Substitutions in a nanobody designed against ribosomal protein bL17c

The target was the large ribosomal subunit protein bL17c from Haematococcus lacustris.

Target sequence: MMRHGNKVKHLGRPADQRKALIRGLVTQLLTHGAIRTTKIKAKVIRPFAEHMITLAKQGTLHARRQAMAFVYDKTLVGRLFEGVQERYGERNGGYTRIKTEPFLRRGDAAEMAIIELV

Starting nanobody, numbered sequentially along its chain: QVQLQESGGGLVQAGGSLRLSCAASGSISDILGTGWYRQAPGKQREFVAISATGLTLYAGSVKGRFTISRDNAKNTVYLQMNSLEPEDTAVYYCNVISIAEEYWGQGTQVTVSA

Predicted starting complex, target first:
């Protein structure tokens, strides 16, 4: 979760850090197709991830600008918009699935899940 | 155990407004997000709105008509619904996600007549 090595100095408020976390996790999900994270984080990010796919299905310049403002990887936005009709053109919502893992993470006993693109 | 209770649903004519409220029976620490979902007869539960850490998102079908808000002093989440359409008819569910747990309300019926 956190980067290791020299600690990164906190430059913002806790809400700004949580916003960056949500945007980062959505970017990674769209990049890799699936990510492993805590169940709670998976549930928080799900509507945002699905919104990016909805924007891609709309395909307008305004939708692209919104996706580019949220997703950190601009090349990824291009790939998403170019491929979206083939993958999701006939699906109306439900673009992600959350699979809860049966075992807790060691250390903090966090409930873990895989969130994946359908 | 903390329970969420929705209120403010009912029957309204098309073009009308309703404000849904969602109150928690106790304190919920470290809230990550609050939201609203709805389920129309014969359909799956669908996303309506979420507010998480300064980010706010609405389903496209309700954007510009619905507003999610929160009163921290009352520990209450609201959904202001304006310009209601018959297609908004559904049971509306409140959702709160904390670091520790996810909470759902039991739902409140909203019926929009033509």

All structures and binding outcomes were predicted by computer, not measured.

Trial 1. Changing Leu57 to Phe in the nanobody's CDR2 weakened predicted binding relative to the starting design. The leucine had rested against Pro47, Phe48 and His51 of the target, whereas the variant could not be placed with confidence. An aromatic ring might seem a good partner for these cyclic side chains, but it was probably too bulky for the space. The leucine stayed.

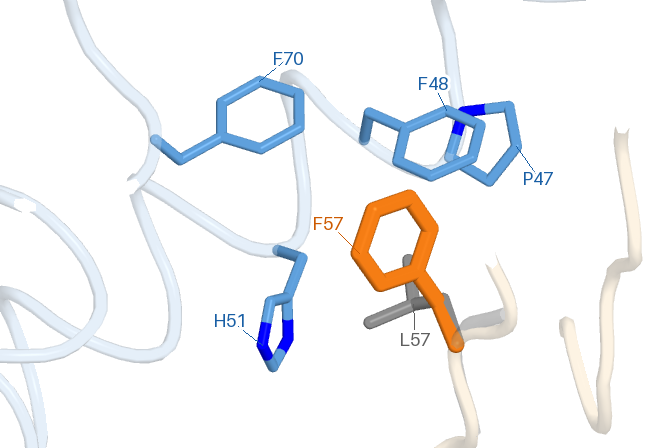
Leu57 to Phe, overlaid on the earlier pose near target Pro47, Phe48, His51 and Phe70, with the old side chain gray, the new one orange and the target's residues blue. The close-ups each come from a single predicted structure, whose polar contacts are dashed; the text counts only contacts that most of the models share.

Trial 2. With Ser98 changed to Pro in CDR3, the nanobody was less likely to bind, by the model. The serine had only grazed the target's Ile40, and no reliable complex emerged with proline. Proline restricts the backbone and lacks an amide hydrogen, so it may have disturbed the shape of the loop. The substitution was dropped.

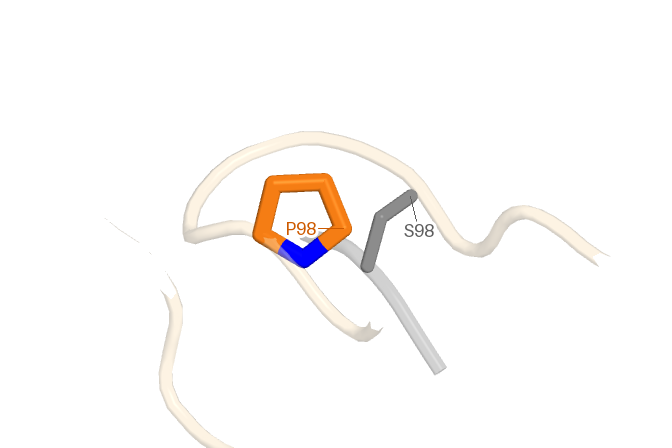
Ser98 to Pro, with no target residue near enough to be drawn.

Trial 3. The substitution of Ile97 to Lys, also in CDR3, came out ahead in the prediction. Both side chains lay against target Ile40, Lys43 and Val44, so the contacts did not explain the gain. Lysine's long aliphatic stem can cover nonpolar surface while its charged tip reaches water, which may have suited this partly polar patch. The Lys97 variant became the best design so far.

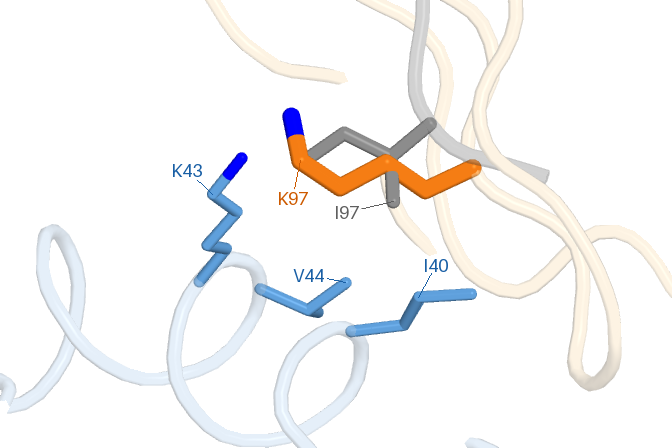
Ile97 to Lys beside Ile40, Lys43 and Val44 of the target.

Trial 4. Changing Leu57 to Lys in CDR2 gave a design predicted to bind much more weakly than the best design so far. In place of leucine's contacts with target Pro47, Phe48 and His51, the model offered no dependable arrangement. Like phenylalanine, lysine reaches farther than leucine, and it may have added the cost of burying a charge to that of crowding. It was not kept.

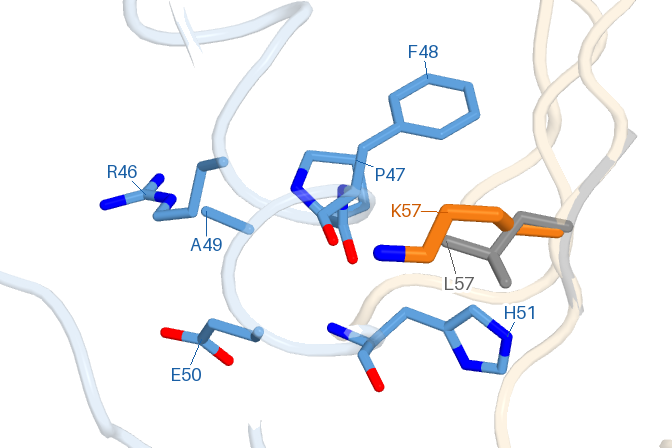
Leu57 to Lys, superposed on the earlier pose beside the target stretch from Arg46 to His51.

Trial 5. When Leu32 was changed to Ala in CDR1, predicted binding was far weaker. The leucine had contacted target Arg18 and Val44, but the nanobody now shifted, leaving the alanine against Pro47. The backbone hydrogen bond from nanobody Ile31 to target Arg18 disappeared, as did the contacts of framework Phe47 with target Pro47 and of CDR2 Ile50 with target Phe48. These widespread losses suggested that the leucine helped to seat the whole binder, and it was retained.

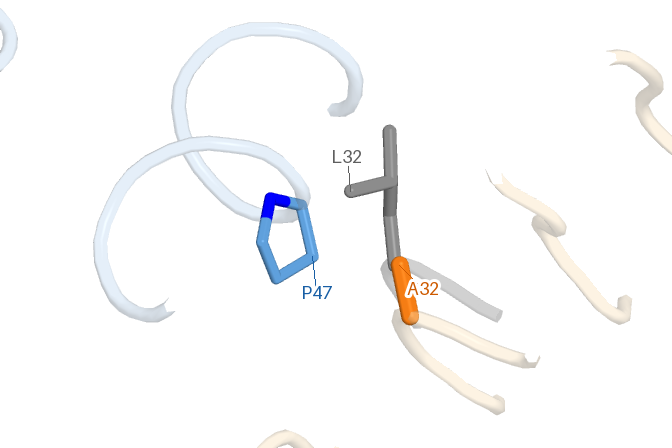
Leu32 to Ala near target Pro47, with the old binder laid onto the new pose.

Trial 6. Leu55 to Tyr, in CDR2, left predicted binding about the same. The tyrosine met the same target residues as the leucine: Lys19, Phe48 and Phe70. This patch of aromatic rings and a lysine stem appeared to have room for a ring, although the phenol brought no evident advantage. The best design so far was unchanged.

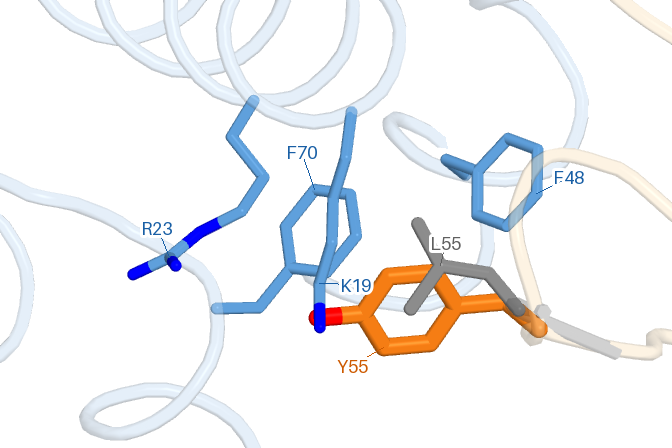
Leu55 to Tyr among target Lys19, Arg23, Phe48 and Phe70.

Trial 7. Two CDR2 substitutions, Ala52 to Val and Leu55 to Met, together came out roughly level in the prediction. Valine touched target Phe48 as alanine had, while the flexible methionine kept leucine's contacts with target Lys19, Phe48 and Phe70 and also reached Ile22. Both preserved the nonpolar character of this surface, but their separate effects could not be distinguished. Neither was carried forward.

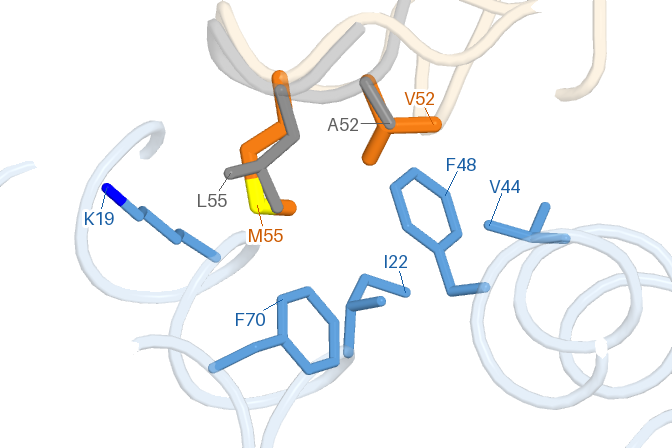
Ala52 to Val and Leu55 to Met, with target Lys19, Ile22, Val44, Phe48 and Phe70.

Trial 8. After the change of Leu57 to Thr in CDR2, the nanobody was predicted to bind much more tightly. Threonine held on to target Pro47 and Phe48 but no longer touched His51, and nanobody Ile50 gained a contact with target Val44. The shorter side chain may have let the binder settle closer, an interpretation consistent with the losses seen with the longer phenylalanine and lysine. Thr57 joined Lys97 in the best design so far.

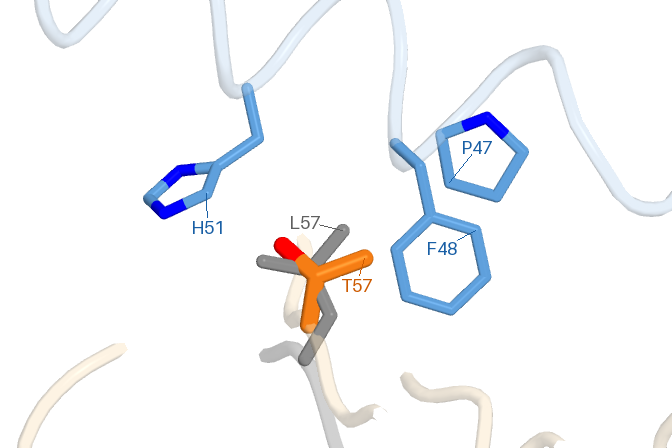
Leu57 to Thr next to target Pro47, Phe48 and His51.

Trial 9. Changing Leu55 to Trp made no appreciable difference to predicted binding. In the design carrying Thr57, this CDR2 leucine contacted target Lys19, Ile22, Phe48 and Phe70. Tryptophan exchanged Ile22 for Ala69 and kept the rest. The site seemed open enough for even an indole, but extra size alone brought no benefit, and the substitution was not adopted.

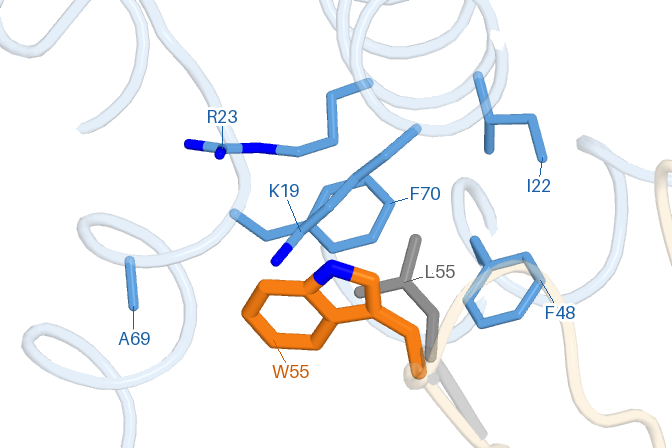
Leu55 to Trp, surrounded by target Lys19, Ile22, Arg23, Phe48, Ala69 and Phe70.

Trial 10. Ala100 to Leu, in CDR3, put the design far behind in the prediction. The alanine had made only marginal contact with target Ile40, and the leucine variant had no trustworthy placement. Although a larger nonpolar group could in principle have covered more of Ile40, it may instead have crowded the target or distorted the loop. Alanine was kept.

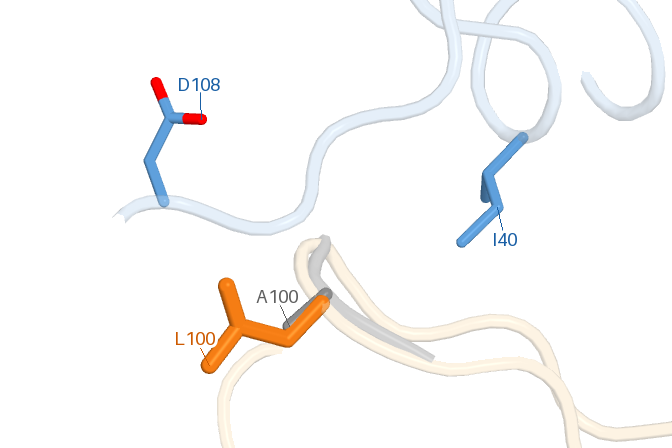
Leu replacing Ala100, overlaid on the earlier pose near target Ile40 and Asp108.

Trial 11. Thr56 to Val in CDR2, combined with Ala100 to Phe in CDR3, made the nanobody much less likely to bind, by the model. The threonine had brushed target Phe48 and the alanine target Ile40, and the new complex was too uncertain to interpret. Valine is close to threonine in shape, so the bulk at position 100 was the likelier cause, though this pairing could not establish it. Both were discarded.

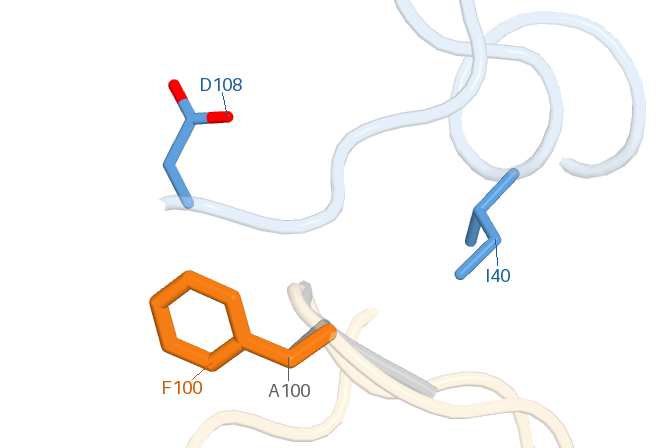
Ala100 to Phe, superposed on the earlier pose with target Ile40 and Asp108.

Trial 12. Predicted binding became much weaker on changing Ile31 to Tyr in CDR1. The isoleucine had formed a hydrogen bond to target Arg18 through its backbone, and the variant could not be positioned reliably. Tyrosine has the same backbone groups, so any harm was presumably indirect, perhaps through the larger ring displacing the loop. Ile31 remained.

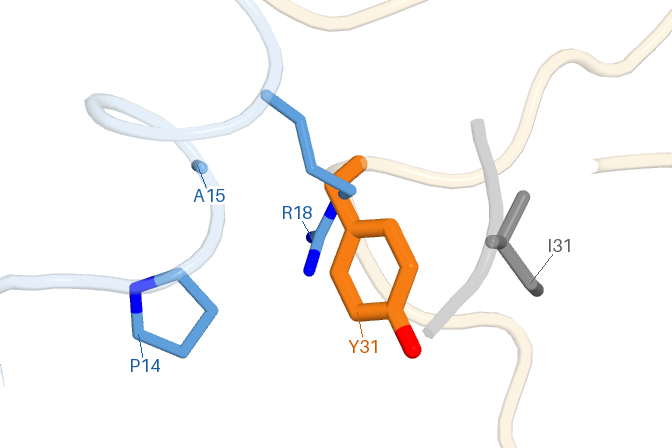
Ile31 to Tyr on the earlier pose, near target Pro14, Ala15 and Arg18.

Trial 13. The neighbouring CDR1 substitution, Asp30 to Asn, came out far behind in the prediction. The aspartate had been only lightly in contact with target Arg18, yet the model found no convincing complex with asparagine. Since these side chains are nearly the same size, the result suggested that the negative charge mattered, probably through attraction to the arginine. The aspartate was retained.

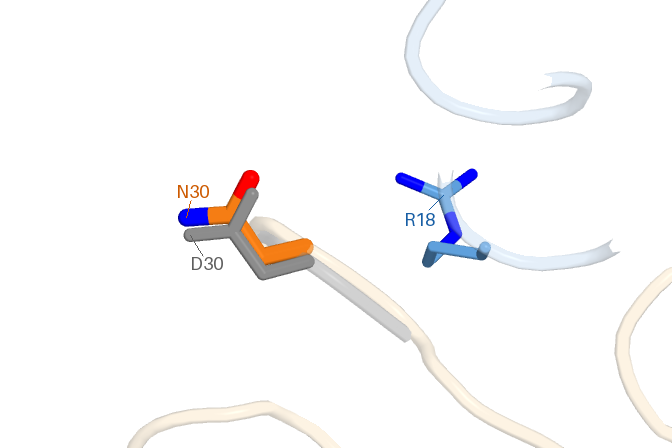
Asp30 to Asn, overlaid on the earlier pose beside target Arg18.

Trial 14. A variant carrying both Asp30 to Trp and Leu32 to Arg in CDR1 was predicted to bind far more weakly. Aspartate had sat at the edge of target Arg18 and leucine against Arg18 and Val44, but the variant's placement was unresolved. The pair removed a negative charge and added a positive one near the target's arginine, while enlarging both side chains. Either could have been responsible, and neither was kept.

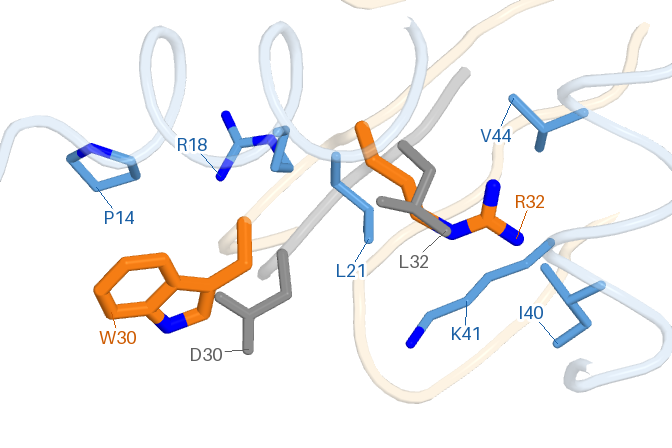
Asp30 to Trp and Leu32 to Arg on the earlier pose, with target Pro14, Arg18, Leu21, Ile40, Lys41 and Val44.

Trial 15. With Ala100 changed to Trp in CDR3, the design was much less likely to bind, by the model. Alanine's slight contact with target Ile40 gave way to an uncertain complex. Together with the leucine and phenylalanine variants, this pointed to little tolerance for bulk at position 100. The substitution was rejected.

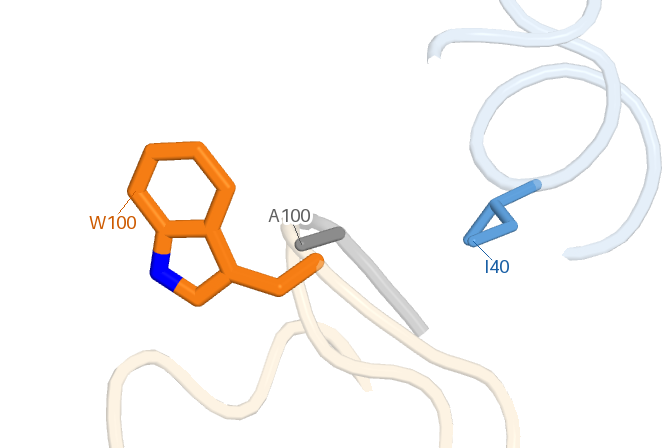
Ala100 to Trp, laid onto the earlier pose next to target Ile40.

Trial 16. Thr53 to Gly and Leu55 to Phe, made together in CDR2, strengthened predicted binding. Threonine had leaned on target Arg18 and Lys19, whereas glycine only skimmed these and Ile22. Phenylalanine kept leucine's contacts with target Lys19, Phe48 and Phe70 and traded Ile22 for Arg23. Elsewhere, nanobody Leu32 lost its contact with target Arg18. Glycine may have given the loop freedom to fit the ring among aromatic and basic side chains, but neither substitution was tested alone. The pair entered the best design so far.

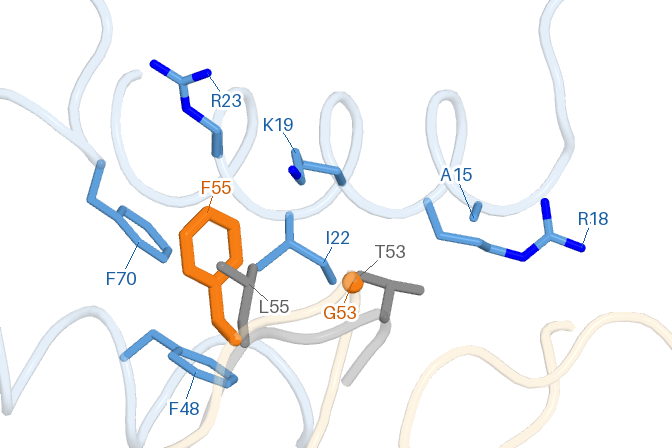
Thr53 to Gly and Leu55 to Phe, with target Ala15, Arg18, Lys19, Ile22, Arg23, Phe48 and Phe70.

Trial 17. Changing the new Phe55 to Ile left the design far behind in the prediction. The binder moved, and where phenylalanine had contacted target Lys19, Arg23, Phe48 and Phe70, isoleucine reached only Phe70. Leucine, methionine, tyrosine and tryptophan had all been tolerated, although with Thr53 still present. Isoleucine's branching next to the backbone may therefore have fitted poorly, or the loop with Gly53 may have depended more on a ring. Phe55 stayed.

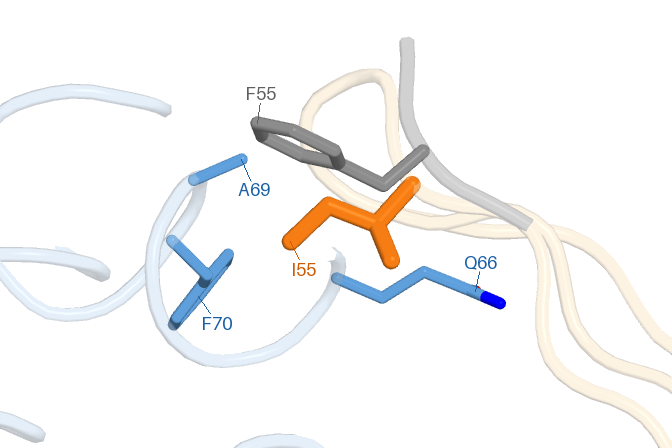
Phe55 to Ile near target Gln66, Ala69 and Phe70, with the old binder superposed on the new pose.

Trial 18. Thr56 to Ile, in CDR2, had essentially no effect on predicted binding. Each side chain made only glancing contact with target Phe48, so added hydrophobicity apparently had little to act on. This tolerance also supported the suspicion that Phe100, rather than Val56, had caused the loss in trial 11. Threonine was left in place.

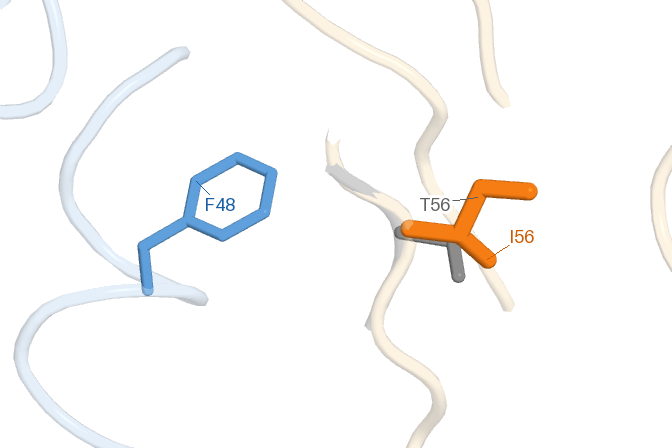
Thr56 to Ile beside target Phe48.

The best design overall carried Gly53, Phe55, Thr57 and Lys97. It was predicted to bind much more tightly than the starting nanobody, and its interface was modelled with confidence.

Final sequence: QVQLQESGGGLVQAGGSLRLSCAASGSISDILGTGWYRQAPGKQREFVAISAGGFTTYAGSVKGRFTISRDNAKNTVYLQMNSLEPEDTAVYYCNVKSIAEEYWGQGTQVTVSA

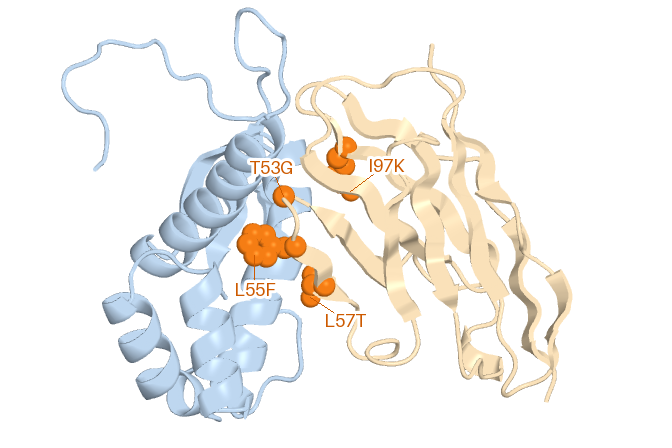
The whole final complex, with the target pale blue, the binder pale orange and the side chains that differ from the start shown as orange spheres.

The predictions favored a binder that covered a nonpolar helical surface around target Val44, Pro47 and Phe48 and paired acidic residues with the basic ones nearby. CDR2 supplied most of the cover. Ile50 met all of those target residues, Ala52 met Ile22 and Phe48, and framework Phe47 added contact with Pro47. Position 57 did best with a short threonine, while Phe55, accompanied by Gly53, spanned target Lys19, Arg23, Phe48 and Phe70. In CDR3, lysine was preferred to isoleucine at position 97, against target Ile40, Lys43 and Val44.

At the margins, nanobody Asp30 formed a salt bridge with target Arg18, reinforced by the backbone hydrogen bond from Ile31, and nanobody Glu102 formed another with target Lys43. The predictions favored keeping the charge at position 30, isoleucine at 31, leucine at 32 and a small residue at 100. They disfavored long or bulky side chains at 57, isoleucine at 55 alongside Gly53, and proline at 98. Enlarging a side chain never improved predicted binding merely by filling space, and a light contact was no assurance that a residue could be replaced freely.